Side-chain choices for a minibinder against an ArsR family regulator

How do you grip a mostly helical surface that is rich in serine, glutamine and arginine? Water already serves those groups well, so a binder has to repay the cost of displacing it, and the nonpolar side chains here are interspersed with polar ones. That is the problem this site poses on an ArsR family transcriptional regulator from Pseudomonadota, and the candidate is a 77-residue minibinder. All structures and binding outcomes here are computed predictions, with nothing measured in an assay.

Target sequence: MDLDKMRASALEVTELLKLLGHRDRLLVLCELKTGEASVGDLAQRLGIKQSPLSQHLARMRHYGIVTARREAQSVYYRISDGKVAEVVSLLYKLYCSDDD

Starting binder: GDEVAKEFNSVMDEVDEAFLGVEGDLQKIKRAFKKDSSKEGRKRIAAELKEVIKDYTEPFFADIKEQLIKLLKKLQQ

This is the structural model for those sequences.
Amino acid sequence: MDLDKMRASALEVTELLKLLGHRDRLLVLCELKTGEASVGDLAQRLGIKQSPLSQHLARMRHYGIVTARREAQSVYYRISDGKVAEVVSLLYKLYCSDDD
Amino acid sequence: GDEVAKEFNSVMDEVDEAFLGVEGDLQKIKRAFKKDSSKEGRKRIAAELKEVIKDYTEPFFADIKEQLIKLLKKLQQ
Repeated sequence: MDLDKMRASALEVTELLKLLGHRDRLLVLCELKTGEASVGDLAQRLGIKQSPLSQHLARMRHYGIVTARREAQSVYYRISDGKVAEVVSLLYKLYCSDDD
Repeated sequence: GDEVAKEFNSVMDEVDEAFLGVEGDLQKIKRAFKKDSSKEGRKRIAAELKEVIKDYTEPFFADIKEQLIKLLKKLQQ
């Protein structure tokens, strides 16, 4: 096992956990688990002001946690494929899902 | 006028690039400026912008916050 790879992985996981360690970002990710949404949709559903919400989404996009696409005059966010989606799914299953 | 309008539009372009759009309260401010950029309109917009700037608390967005603060000062002149 390459020690440099272990250190890089630990840094990556640490940054992910720091981003997940915010109530509103967790709520956004839980909402996005069920489908993509615009900033306006998320703000209304979660009761979060749009300016702080846009900042959460932009920061998460910068770190690859969410991705965005433009459609007409709207921007739609979704959870990035792969590791982040798996972590969010686990958290959703354990804490957000009523079926479990 | 035109100098304040150029600065306003330049800052909104920076916001658009950083956030992939100008949304929420900044979108409302942008629309209001296009409708009324007189001194009276600028005073109303400055008051609203001052409240929006309070939402920029994370260091990640310090550059955007600084640009918004500079714009606020020009709107208040």

Each round changes the template, meaning the best design so far, and is judged against it.

1. E58Q replaces a glutamate in a binder loop with its neutral amide. The starting design has no reliable placement on the target, so E58 has no assignable partners. The predicted takeaway for E58Q: binding holds steady. The variant cannot be placed with confidence either, and removing the charge at this side-chain length seems to make little difference.

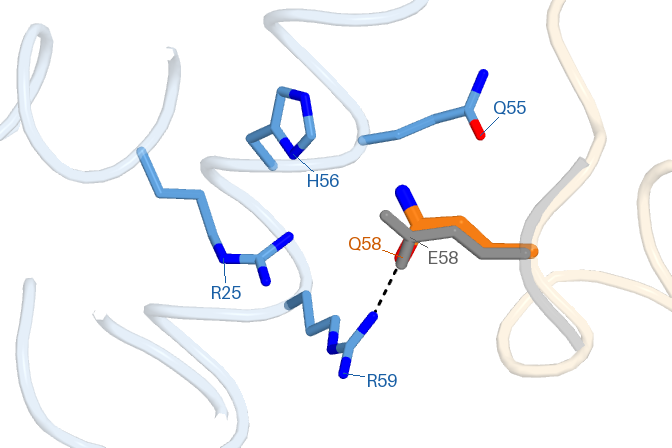
E58Q is shown near target R25, Q55, H56 and R59, with the old side chain gray, the new one orange and target residues blue. In every panel, a dashed line is a polar contact in that particular model; the text follows the consensus of the predictions, so the two can differ.

2. F60V trades a phenylalanine in the same loop, its contacts unknown, for a small branched side chain. Relative to the template, F60V is predicted to be detrimental to binding. The pose stays uncertain, so lost nonpolar surface is only a guess at the cause.

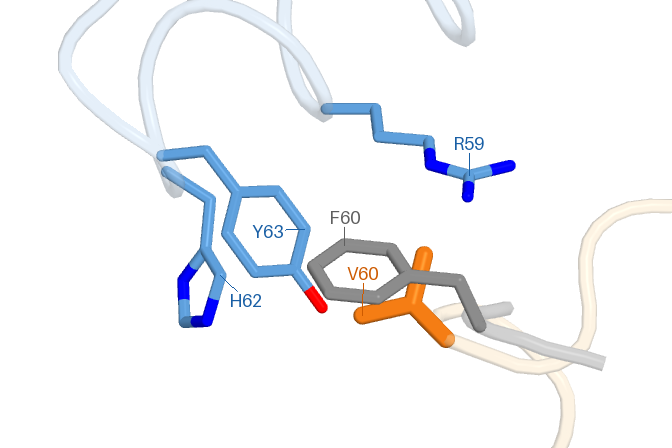
F60V is shown with target R59, H62 and Y63.

3. F19N puts a polar amide in the binder's first helix, replacing a ring with no established partners. The calculations indicate that F19N disfavors complex formation. No dependable pose emerges to explain this, though asparagine is both less hydrophobic and a poorer helix former than phenylalanine.

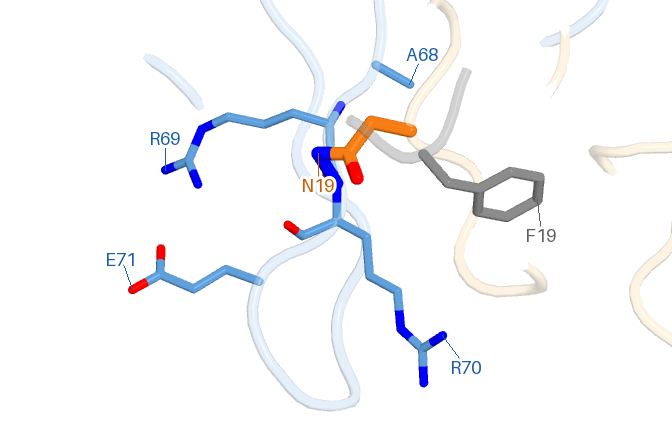
F19N is shown with target A68, R69, R70 and E71, the old binder laid onto the new pose.

4. E23R reverses the charge of a binder loop residue whose contacts are also unresolved. The computed verdict on this variant is detrimental. Its placement remains doubtful, but an added positive charge may be unwelcome at a site that carries several basic residues.

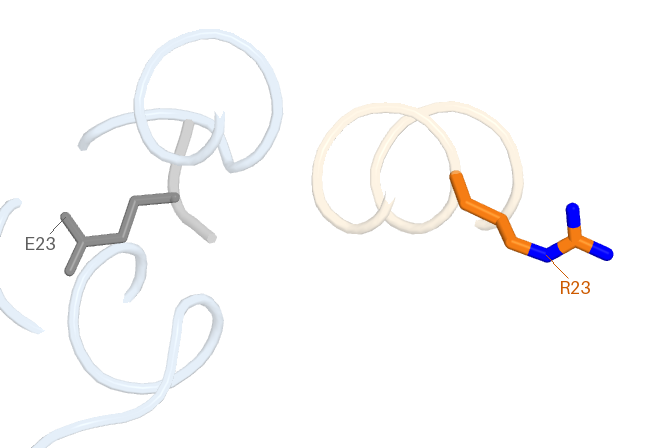
E23R is shown with the old binder laid onto the new pose and no target residue near enough to draw.

5. F61L swaps another loop phenylalanine, again without trustworthy contacts, for an aliphatic side chain. The binder with F61L is predicted to underperform the template. There is no reliable interface from which to read a cause, and the starting design remains the template.

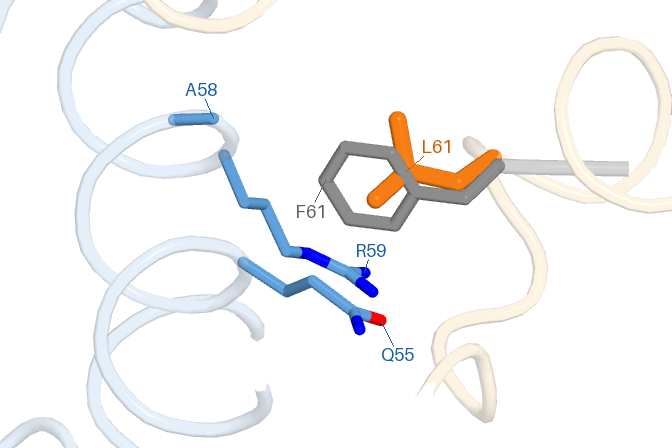
F61L is shown with target Q55, A58 and R59.

6. E58D shortens the unplaced loop glutamate by one methylene and keeps its charge. Introducing E58D increases the binder's predicted affinity. The complex now has a credible pose, in which binder D58 rests against target R59 and forms a salt bridge with it. Since the glutamate-length amide makes no difference, the shorter reach probably matters, perhaps by presenting the carboxylate with less flexibility to give up. E58D is carried forward.

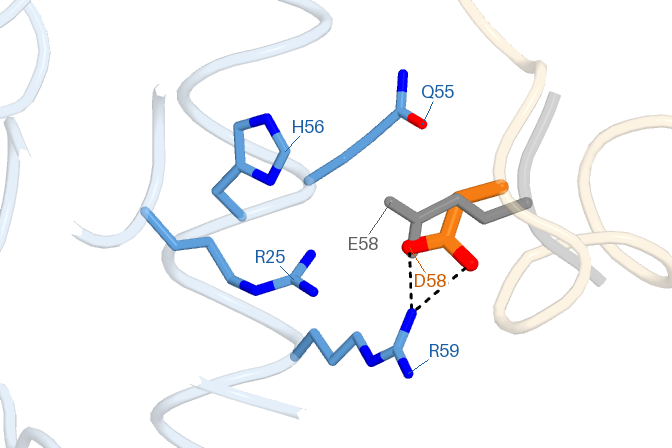
E58D is shown with target R25, Q55, H56 and R59.

7. F61V shrinks a ring that, in the new template, lies across target Q55, A58 and R59. Here the takeaway is that modelled binding deteriorates. Valine reaches only Q55. Binder F60 picks up target A58, but binder V22 loses its packing with target V39 and V75 and its backbone hydrogen bond to target S54. Underfilling this spot appears to disturb other parts of the interface.

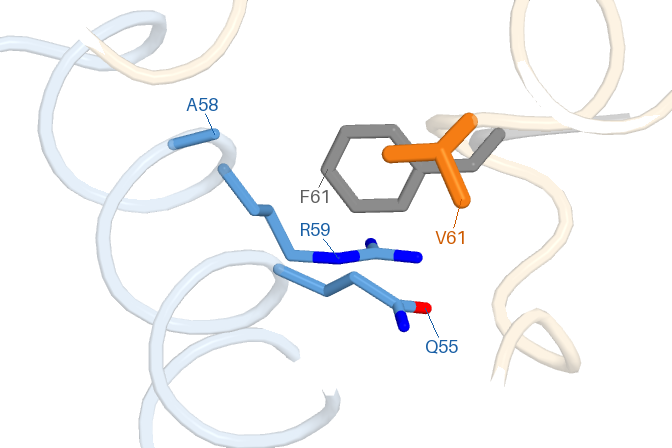
F61V is shown with target Q55, A58 and R59.

8. F61W enlarges that same ring over target Q55, A58 and R59. Against the template, F61W is expected to be neutral for binding. Tryptophan keeps those partners and adds a hydrogen bond to the Q55 backbone. Meanwhile, binder D25 trades a hydrogen bond to target S51 for simple packing, and binder D58 stops packing against R59. Gains and losses plausibly cancel, and F61 stays.

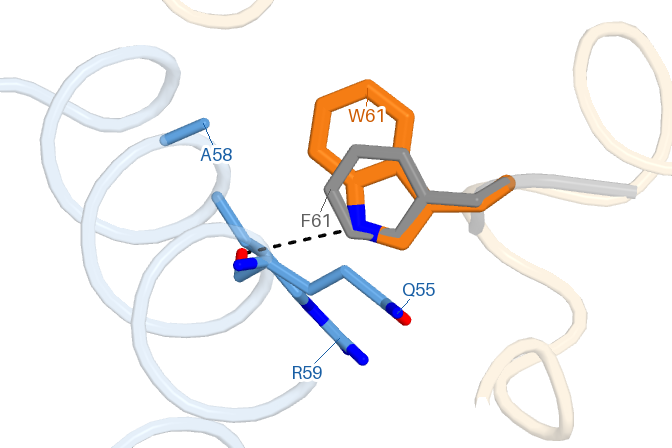
F61W is shown with target Q55, A58 and R59.

9. Y56S replaces a binder loop tyrosine, which leans on target Q55, with a small hydroxyl side chain. The calculations indicate that Y56S strongly disfavors complex formation. The binder no longer settles into a trustworthy pose, suggesting that the tyrosine supports more than its modest contact implies.

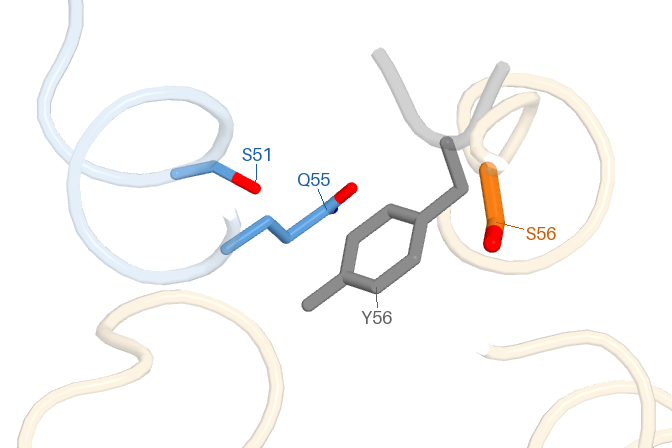
Y56S is shown with target S51 and Q55.

10. Y56Q offers a flexible amide in place of the ring beside target Q55. The variant's computed verdict is detrimental. Binder Q56 hydrogen bonds to target S51, the backbones of binder T57 and D58 bond to Q55, and D58 packs against it too. However, hydrogen bonds from binder V22 to target S54 and from binder D25 to S51 disappear. The new polar contacts apparently cannot replace what tyrosine provides.

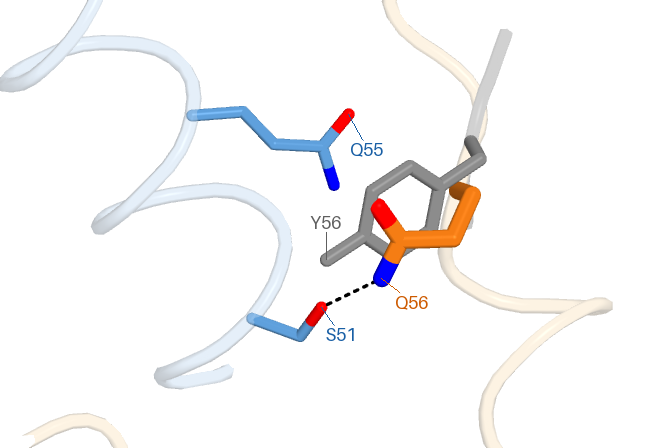
Y56Q is shown with target S51 and Q55.

11. Y56F removes only the hydroxyl from the tyrosine touching target Q55. In the prediction, the binder with Y56F underperforms the template. The ring still meets Q55, and binder E17 gains a backbone hydrogen bond to target R61. The same V22 and D25 hydrogen bonds are lost, along with binder D58's packing on target R59. The hydroxyl has no assigned target partner, so its contribution may be indirect.

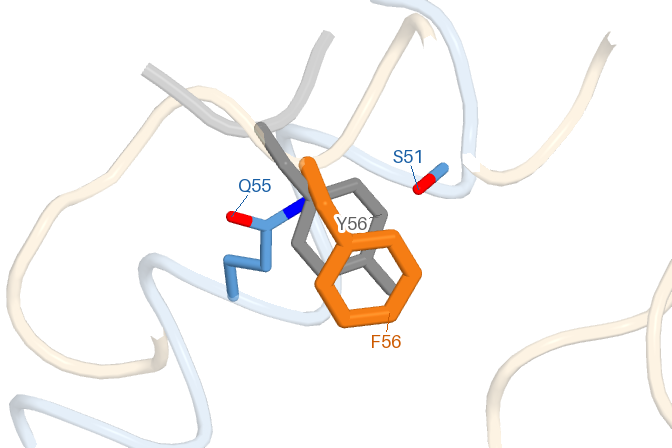
Y56F is shown with target S51 and Q55.

12. F60W enlarges the binder ring that sits against target R59, H62 and Y63. Introducing F60W leaves predicted affinity essentially unchanged. Tryptophan touches R59 and H62 but not Y63, and binder D58 loses its packing with R59. Extra aromatic area seems to buy nothing here, so the template keeps F60.

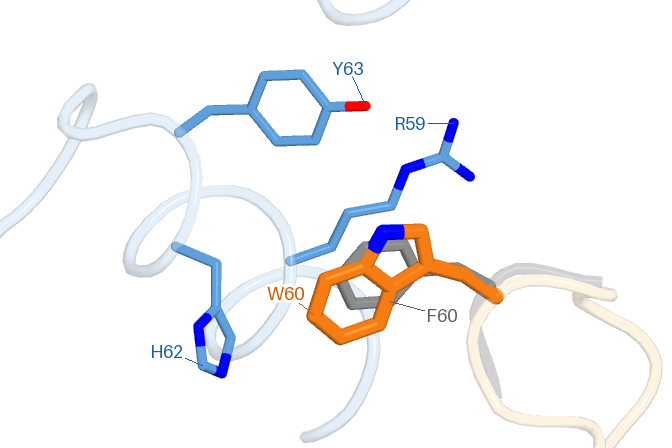
F60W is shown with target R59, H62 and Y63.

13. Y56H substitutes a smaller, polar ring for the tyrosine on target Q55. The takeaway for Y56H: predicted binding deteriorates. Histidine retains Q55 and hydrogen bonds to target S51, while binder D58 shifts its packing from target R59 to Q55 and gains a backbone hydrogen bond there. These contacts look reasonable and do not explain the decline.

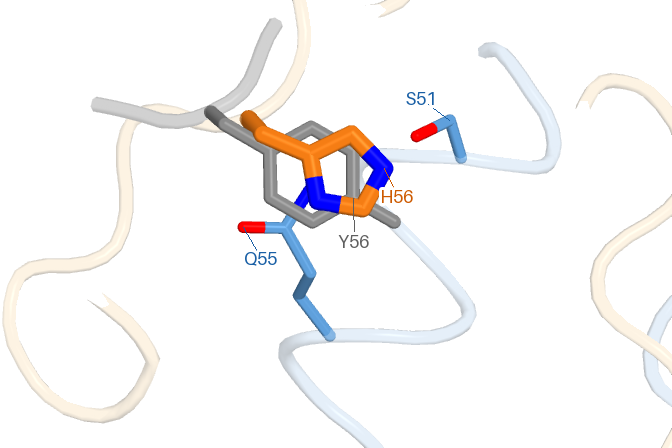
Y56H is shown with target S51 and Q55.

14. Y56D puts a short carboxylate where the tyrosine meets target Q55. Relative to the template, Y56D is predicted to be severely detrimental to binding. As with serine, the placement becomes unreliable. The smallest replacements fare worst at this position, which suggests a need for bulk, with the full phenol serving best.

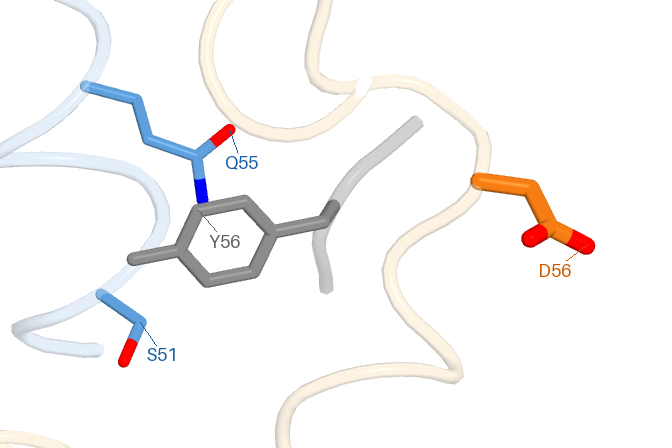
Y56D is shown with target S51 and Q55, the variant laid onto the earlier design's pose.

15. F61L returns, now on a template that carries D58 and whose F61 covers target Q55, A58 and R59. The calculations indicate that F61L disfavors complex formation here too. No dependable pose survives. With tryptophan tolerated and both leucine and valine unfavorable, this position probably needs a broad aromatic face as well as hydrophobicity.

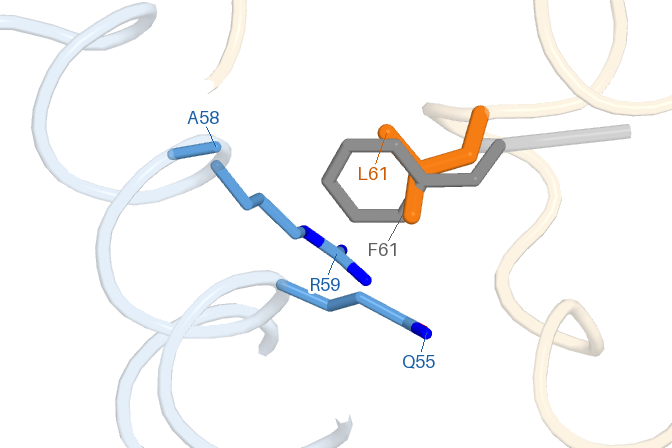
F61L is shown with target Q55, A58 and R59.

16. F60M replaces the ring against target R59, H62 and Y63 with a flexible thioether chain. The computed verdict is strongly beneficial. Methionine keeps all those partners. Binder G24 gains a backbone hydrogen bond to target Q50, and binder D58 gains one to target Q55, moving its packing there from R59. Binder F61 loses R59, and binder V22 loses its bond to target S54. A long, unbranched chain may fit where valine is too short and rings are too rigid, letting the binder seat differently. F60M joins E58D in the template.

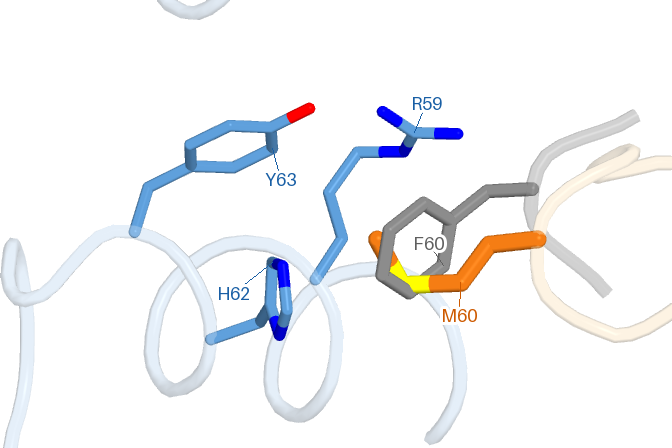
F60M is shown with target R59, H62 and Y63.

17. F19E puts a charge where the ring in the binder's first helix covers target S54, Q55 and A58. The binder with F19E is predicted to fall far short of the template. Glutamate touches only S54. Binder M60 picks up A58, but binder G24 loses its bond to target Q50, and binder D58 lets go of Q55. The likely costs are lost nonpolar cover and a partly desolvated carboxylate, consistent with polar asparagine also faring poorly.

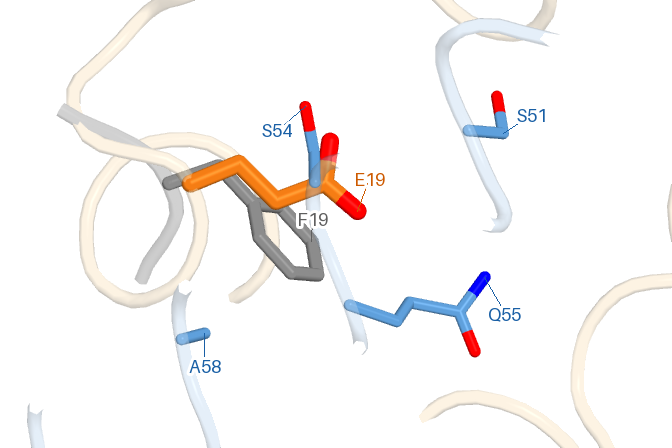
F19E is shown with target S51, S54, Q55 and A58.

18. G24L adds a side chain at the start of the binder's second helix, where glycine makes a backbone hydrogen bond to target Q50. Introducing G24L increases predicted affinity. Leucine packs against Q50 in place of that bond, and binder V22 recovers its backbone hydrogen bond to target S54. Added contact surface and a less flexible backbone may both help. G24L is carried forward.

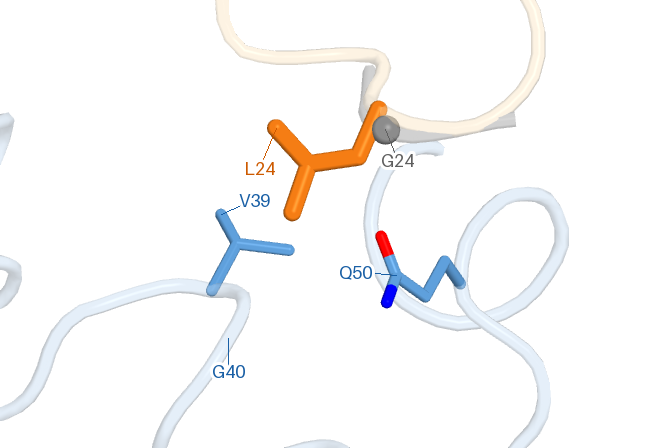
G24L is shown with target V39, G40 and Q50.

The best design of the series is G24L+E58D+F60M. It ranks far above the start in predicted binding, and its interface is modelled with confidence.

Final binder: GDEVAKEFNSVMDEVDEAFLGVELDLQKIKRAFKKDSSKEGRKRIAAELKEVIKDYTDPMFADIKEQLIKLLKKLQQ

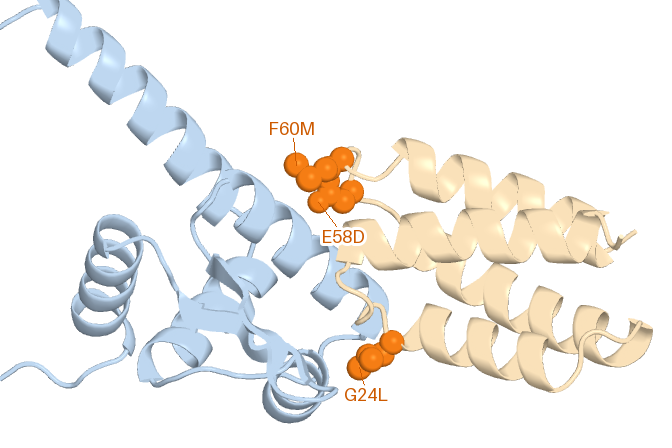
The final complex is shown with the target pale blue, the binder pale orange and side chains that differ from the start as orange spheres.

So what does this target want? The predictions favor nonpolar cover over the target helix that carries S54 through Y63, with polar contacts placed around it. Binder F19 and F61 both lie on target Q55 and A58. Position 19 does better with phenylalanine than with the polar residues tried, and position 61 favors an aromatic, either phenylalanine or tryptophan. Binder position 56, also on Q55, prefers tyrosine to every replacement tried. Beside target R59, the favored binder residues are a short acid at 58 for the salt bridge and a flexible methionine at 60, which also reaches target H62 and Y63.

Elsewhere, leucine is favored over glycine at binder position 24, against target Q50. Binder L20 meets target R61 and R70, V22 meets target V39, S54 and V75, E23 and D25 hydrogen bond to target S51, and binder D55 forms a salt bridge with target K49. Of these supporting residues only E23 is varied, so the importance of the rest is inferred from the modelled structure.

The predictions argue against small residues at binder position 56, glutamate or asparagine at 19, valine at 60, leucine or valine at 61, and arginine at 23. They also favor judging the whole interface, because a side chain that gains a hydrogen bond of its own can still leave the design no better, or worse.